# Antibody Fv design against the target "Calcium binding"

Target, Calcium binding: MPTILAHQAPNTPTPVRYPPPMASRGNATLEAKIEEATVDTDGHEDERAGLFARIEEHLAVPFTTTVLGVEVTVRTIDLTADTIVAVCARGHHRQRIGLLDLPLPTPPPDGAGWIDAYRHWAGR

Starting Fv, with heavy (HC) and light (LC) chains each numbered sequentially: VH: QVQLVQSGAEVKKPGASVKVSCKASGYTFTSSSIHWVRQAPGQGLEWIGYIKPASGQTYYNQKFKNRVTMTRDTSTSTAYMELSRLRSEDTAVYYCARRVLIRESLRMVLEIWGQGTTLTVSS VL: DIQMTQSPSSLSASVGDRVTITCKASQSLSDGPDSYLNWYQQKPGKAPKLLIYAASILQSGVPSRFSGSGSGTDFTLTISPVQAEDFATYYCQQSADAVWTFGAGTKLELK

Predicted structure:
Amino acid sequence: MPTILAHQAPNTPTPVRYPPPMASRGNATLEAKIEEATVDTDGHEDERAGLFARIEEHLAVPFTTTVLGVEVTVRTIDLTADTIVAVCARGHHRQRIGLLDLPLPTPPPDGAGWIDAYRHWAGR
Amino acid sequence: QVQLVQSGAEVKKPGASVKVSCKASGYTFTSSSIHWVRQAPGQGLEWIGYIKPASGQTYYNQKFKNRVTMTRDTSTSTAYMELSRLRSEDTAVYYCARRVLIRESLRMVLEIWGQGTTLTVSS
Amino acid sequence: DIQMTQSPSSLSASVGDRVTITCKASQSLSDGPDSYLNWYQQKPGKAPKLLIYAASILQSGVPSRFSGSGSGTDFTLTISPVQAEDFATYYCQQSADAVWTFGAGTKLELK
């Protein structure tokens, strides 16, 4: 039965999740986001789609960032067959850039924590 | 059983405002953006914009940016679109639609549509 | 914004005919194998209904007499053979950018 990780797993009963030791709490927060995003998913591509959905829901667009010294506007994000991309513009030029290849501005846009979760999930 | 049910027809005079509602059921309301699309009599579909129900963030077609406001109430699973300073050319059917990610193909589509709300603007 | 040009604006056909509707975008809607082009059908008084997404993939429940093809800026919807229930207006729509746009529509009428 393809039951999702957070609430229907084999532990007896539904497991109570305790916070991990202090040194790993940053990863635990990211892992909690990943778990939420990948509930009811099956396989790596479906998990990426779940993370995409969370990023798309929460990431404030548009925002600007700098790529190789050039300011670009991130207008939205999208899925491709094998990755998540930022749909970027500079003047009349548009380009899709891998979301994890995109430097985030300081301060980051609202919702960028979901990009961090995606980066952690991807091992980058 | 996913449904979007919109508020009833409206008749308004030029210069007034209208607020159309779109109540969602059968899915987690905050999981998908809601798009608004209108269609003037005998004309094609015109995209107005979207709202992300989780954050309340909006993105508007520039044509409407100064006159449209999209909001939502997560406690009632309802999205709203308000259009102000109405003109006769705003006479149209206004649709809400749920943006869905089709997991098998990884494409975003407008799969579920409300029934439409007819707005007539006349003096 | 990405402009979508649909042709023809209307056409007449008989049941059993093969019809072709075209859609041209002002910039590419493709990223490698991925295409960000959808087709909708709309009957009078009804909301639009999704027919085809990703340029060529039929939505669940859509008959195989509908097919989509194309890439880049040029896309085609084909109906073969046309059935009585297919007389409607067809719209292409792009989702490649933050702003989504529709073609002006093609009305398919009974000859």

Every structure and outcome described here comes from computation, and none has been measured.

## CDR-H3 and the surrounding loops

The first design combines HC R103N + HC L106Q + HC R107W + LC Y36H. HC Arg103 forms a salt bridge with target Asp46, HC Leu106 rests against target Leu79 and Ala81, and HC Arg107 hydrogen-bonds to the Leu79 backbone. LC Tyr36 bonds to that backbone too, and lies against target Asp78 and Arg96. The design scores far below the starting Fv. It cannot be placed reliably on the target, perhaps because so many contacts are disturbed together.

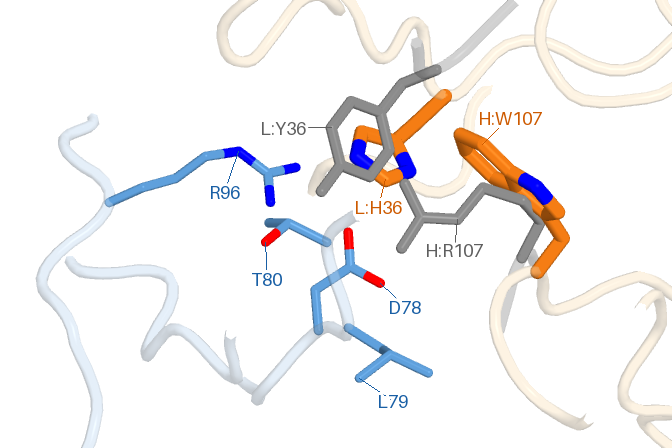
LC Y36H + HC R107W near target Asp78, Leu79 and Arg96, with old side chains gray, new ones orange and target residues blue. These views use one predicted model apiece and draw its polar contacts as dashes; some don't hold up in repeat predictions, and the text doesn't count them.

HC S55K replaces a CDR-H2 serine that only grazes target Glu57. It scores about level with the start and is not kept. The lysine brushes target His58, Asp110 and Gly111, while HC Leu106 loses target Ala81. With no salt bridge formed, the added charge seems to contribute little.

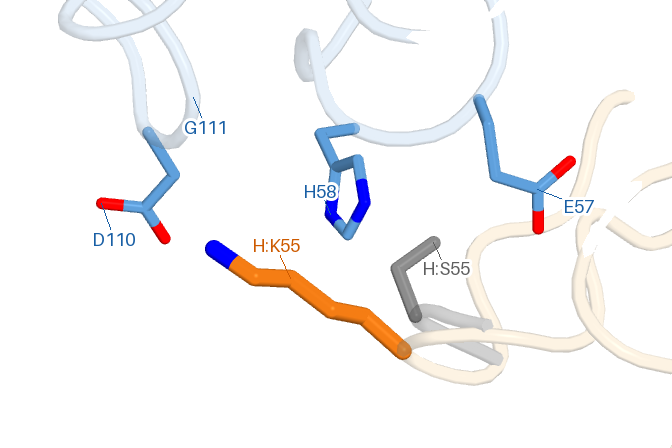
HC S55K with target Glu57, His58, Asp110 and Gly111.

Next comes HC S55G + HC Q57N + HC L106A + LC V99L. Besides HC Ser55 and Leu106, this alters HC Gln57, which bonds to the target's His58 backbone and contacts Ala60, and LC Val99, which skims target Arg75. Again the design scores about the same, so the start remains the current lead. HC Asn57 makes only glancing contact, HC Ala106 still reaches target Leu79, and LC Tyr36 loses its bond to target Arg96. New polar contacts from HC Ser33 and Arg99 to target Glu57 may offset the losses.

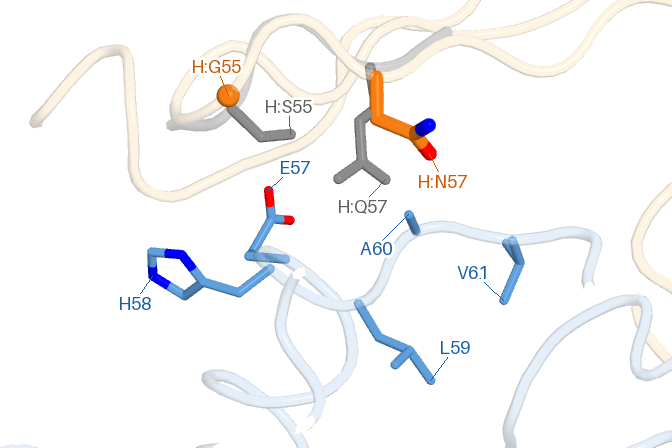
HC Q57N + HC S55G beside target Glu57 through Val61.

HC M108V changes a CDR-H3 methionine that lies against target Phe52. This one mutation scores far below the current lead, with no dependable model of the complex. Short, branched valine probably cannot reach the aromatic ring as flexible methionine does, and it may also reshape the loop.

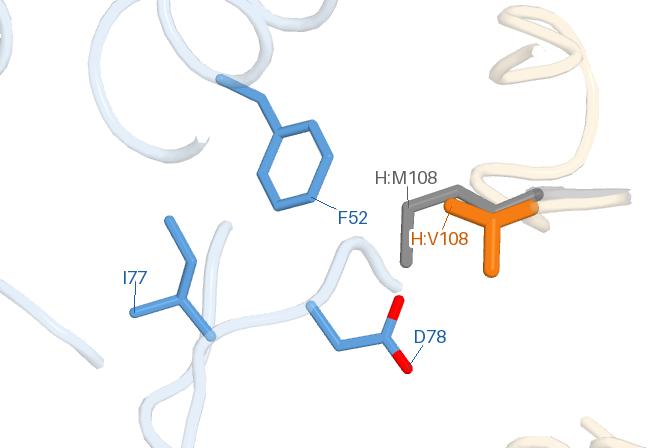
HC M108V laid onto the earlier design's pose, with target Phe52, Ile77 and Asp78.

In HC S32M + HC S55G + HC R107G + LC Q27T, the two serines lightly touch target Glu57, the glutamine lightly touches target Arg94, and the arginine bonds to the target's Leu79 backbone. The combination scores far below the current lead, and its placement is uncertain. Glycine at HC 107 could loosen CDR-H3, but that mutation is not tested alone.

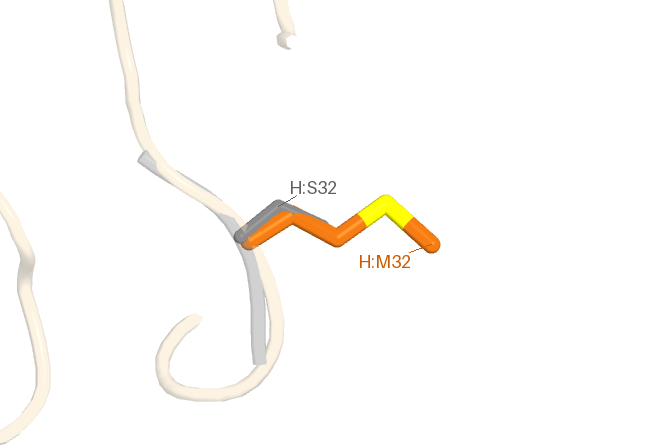
HC S32M laid onto the earlier design's pose, with no target residue close enough to draw.

HC E111D shortens an acidic side chain near the base of CDR-H3 that has no consistent contact with the target. The design scores above the start and becomes the current lead. Aspartate makes no lasting contact either, although the Fv shifts on the target. Direct contacts do not explain the gain.

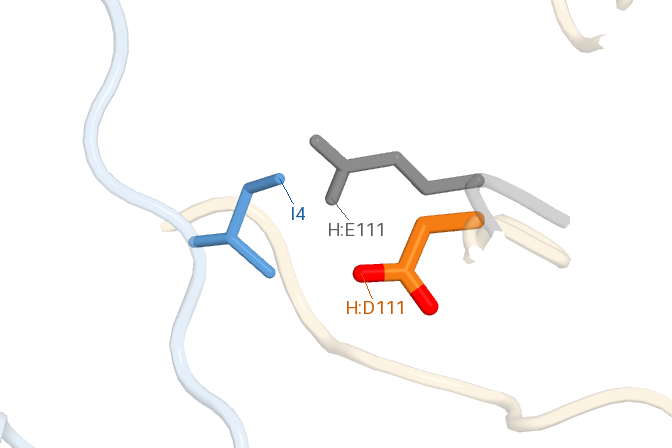
HC E111D with target Ile4.

On that background, HC E104T replaces another CDR-H3 glutamate without a stable target partner. It scores far below the current lead. Threonine also finds no partner, and the binder moves, gaining hydrogen bonds to the backbone of target Leu79 and Ala81 but losing one from LC Ser28 to target Arg94. The cause is unclear, though the glutamate may matter through charge or loop shape.

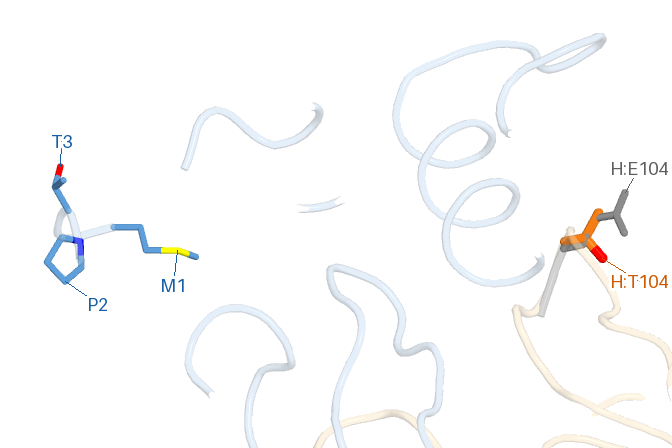
HC E104T with target Met1, Pro2 and Thr3.

The next design is HC S33L + HC R107T + HC M108T + LC Y36E. HC Ser33 grazes target Glu56, HC Arg107 bonds to the target's Leu79 backbone, HC Met108 covers target Phe52, and LC Tyr36 meets target Asp78 and Arg96. It scores far below the current lead and yields no trustworthy pose. Threonine at HC 108 resembles the earlier valine in shape, and LC Glu36 may repel target Asp78, but their effects cannot be separated.

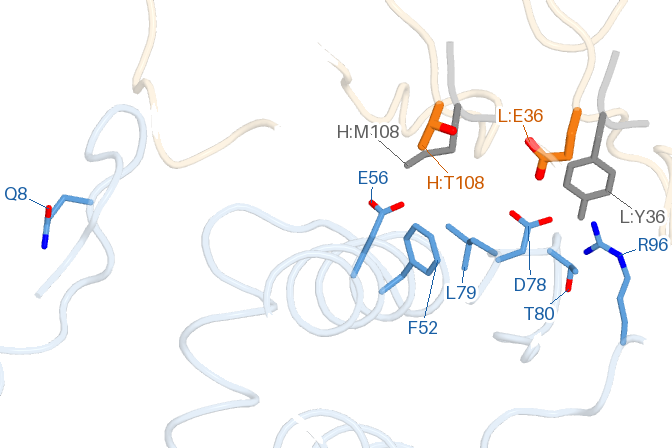
LC Y36E + HC M108T with target Phe52, Glu56, Asp78 and Arg96.

## CDR-H2 and the light-chain patch at target Arg96

HC Q57K puts a positive charge where glutamine bonds to the target's His58 backbone and leans on Ala60. The result scores far below the current lead. Lysine keeps the bond but settles against His58 instead of Ala60, the pose changes, and HC Lys52 loses its bond to the target's Leu59 backbone. A longer, charged side chain may push CDR-H2 out of position.

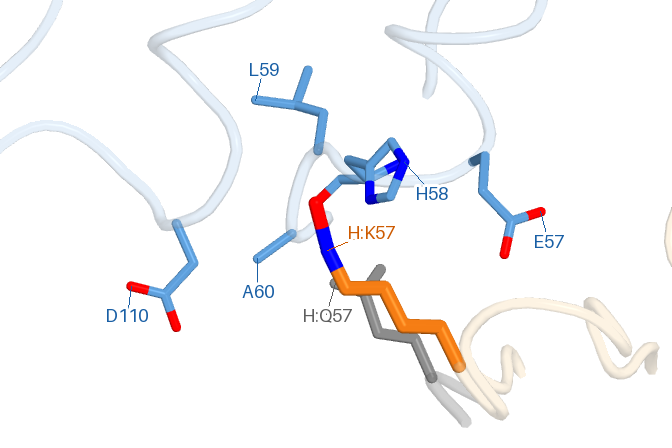
HC Q57K with target His58, Leu59 and Ala60.

LC D31E lengthens a CDR-L1 aspartate that sits against target Arg96. This design scores above the current lead and replaces it. Glutamate keeps the Arg96 contact, and LC Tyr36 gains a hydrogen bond to target Asp78. The extra reach may let the loop settle more comfortably.

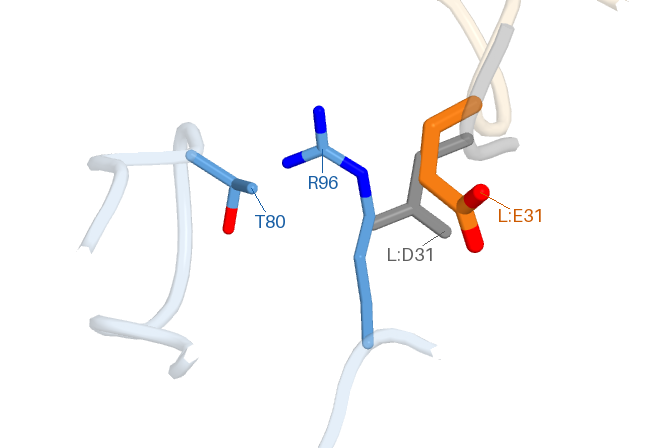
LC D31E with target Thr80 and Arg96.

HC P53R exchanges a CDR-H2 proline that is in marginal contact with target Glu57. It scores far below the current lead. Arginine gets no better hold on Glu57, and the binder shifts: LC Asp34 gains target Thr80 and Ala81, but LC Tyr36 loses its bond to target Asp78. Proline probably serves to hold the loop's shape.

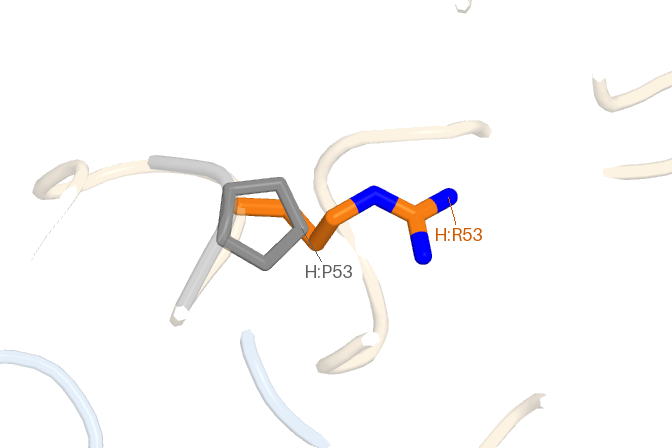
HC P53R, with the old binder laid onto the new pose and no target residue close enough to draw.

LC A96W enlarges a CDR-L3 alanine whose backbone hydrogen-bonds to target Arg96. The design scores far below the current lead. Tryptophan keeps the bond and presses against the arginine, but HC Leu101 trades target Phe52 for Leu79, and contacts with target Thr80 and Arg94 are lost. The bulk appears to add local contact at the expense of the wider fit.

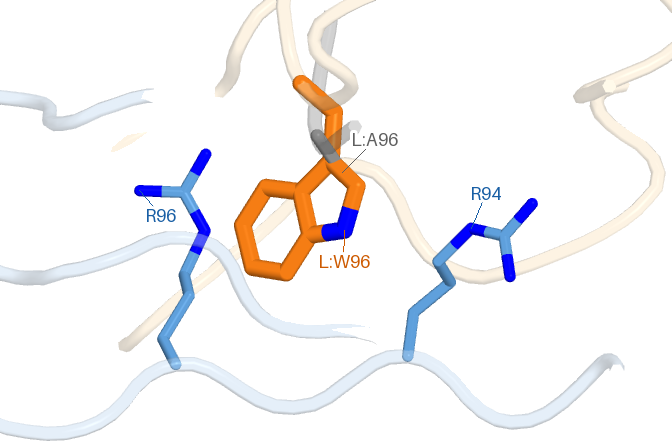
LC A96W with target Arg94 and Arg96.

## CDR-H2 along target Glu57 to Pro62

HC S55A + HC Q57N + HC L106A + LC A98P spans three loops. In the current lead, HC Ser55 hydrogen-bonds to target Glu57 and HC Gln57 to the target's His58 backbone. HC Leu106 touches target Leu79 and Thr80, and LC Ala98 touches target Arg75 and Thr76. The set scores far below the current lead. Proline preserves the alanine's contacts, but HC 55 and 57 lose their hydrogen bonds, HC Ala106 reaches only Leu79, and HC Tyr59 leaves target Val61 and Pro62. A looser CDR-H2 is a plausible cause.

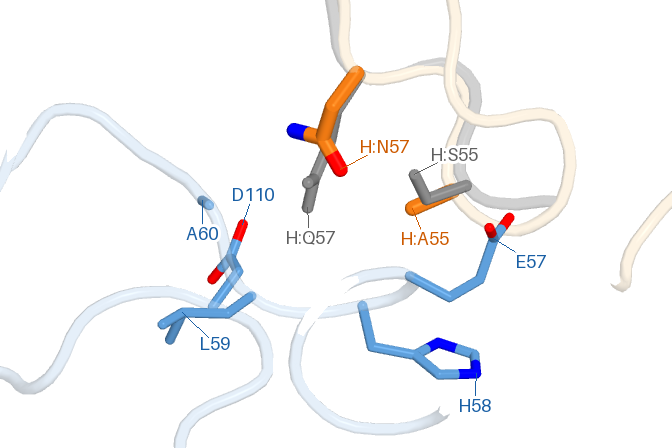
HC Q57N + HC S55A with target Glu57, His58 and Ala60.

HC S55I + HC R99N + LC E31Y + LC D34N changes the same serine, an arginine salt-bridged to target Glu56, the glutamate against target Arg96, and an aspartate skimming target Thr80. Scoring above the current lead, it is carried forward. HC Ile55 lies on target His58 and Ala60, LC Tyr31 spreads across target Thr80, Val85 and Arg96, and HC Gln57 moves its backbone bond to target Val61. HC Asn99 has no stable contact, LC Asn34 stays peripheral, and HC Arg107 loses its bond to target Leu79. Broader nonpolar contact may outweigh the lost polar interactions, though no single mutation can be credited.

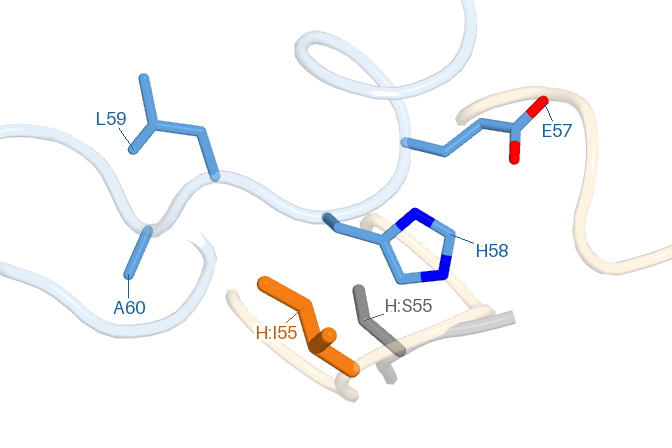
HC S55I with target Glu57, His58, Leu59 and Ala60.

HC Q57N, now alone, shortens the glutamine that contacts target Ala60 and Val61 and bonds to the Val61 backbone. It scores above the current lead and is kept. Asparagine retains the bond and the Ala60 contact, while no longer resting on Val61. The shorter amide may suit this rearranged loop; in the earlier combinations containing it, it made no such bond.

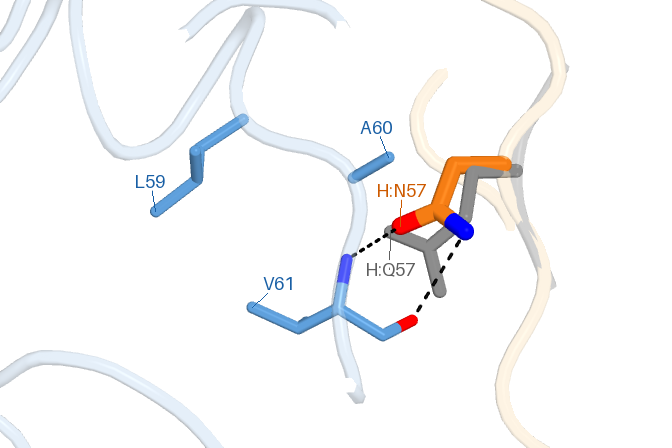
HC Q57N with target Leu59, Ala60 and Val61.

## The whole interface

The best design carries HC S55I + HC Q57N + HC R99N + HC E111D + LC D31Y + LC D34N. It scores far above the start, and its interface is predicted with confidence.

Its sequence: VH: QVQLVQSGAEVKKPGASVKVSCKASGYTFTSSSIHWVRQAPGQGLEWIGYIKPAIGNTYYNQKFKNRVTMTRDTSTSTAYMELSRLRSEDTAVYYCARNVLIRESLRMVLDIWGQGTTLTVSS VL: DIQMTQSPSSLSASVGDRVTITCKASQSLSYGPNSYLNWYQQKPGKAPKLLIYAASILQSGVPSRFSGSGSGTDFTLTISPVQAEDFATYYCQQSADAVWTFGAGTKLELK

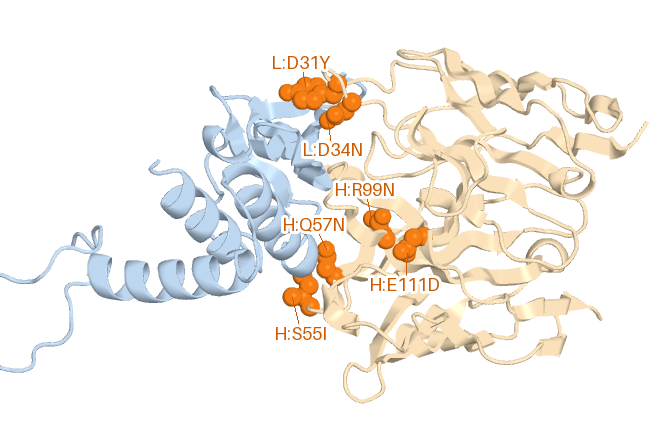
The final complex, with the target pale blue, the binder pale orange and side chains that differ from the start as orange spheres.

The predictions favor long hydrophobic side chains at HC 101 and 108 over target Phe52, with leucines at HC 101 and 106 against target Leu79. Salt bridges flank this patch, from HC Arg103 to target Asp46 and from LC Asp97 to target Arg75 and Arg94, although neither residue is tested alone.

Around target Asp78, Thr80 and Arg96, the favored design has tyrosines at LC 31 and 36 and a small residue at LC 96. Along target Glu56 to Pro62, it pairs backbone hydrogen bonds from HC Lys52 and a short amide at HC 57 with nonpolar contact from HC Ile55 and Tyr59. Away from direct contact, aspartate is preferred to glutamate at HC 111.

The predictions argue against a short branched residue at HC 108, lysine at HC 57 and tryptophan at LC 96. They also favor keeping HC Pro53 and Glu104, however little these touch the target, and caution at HC Arg107 and LC Tyr36, where every combination that replaces either scores far lower.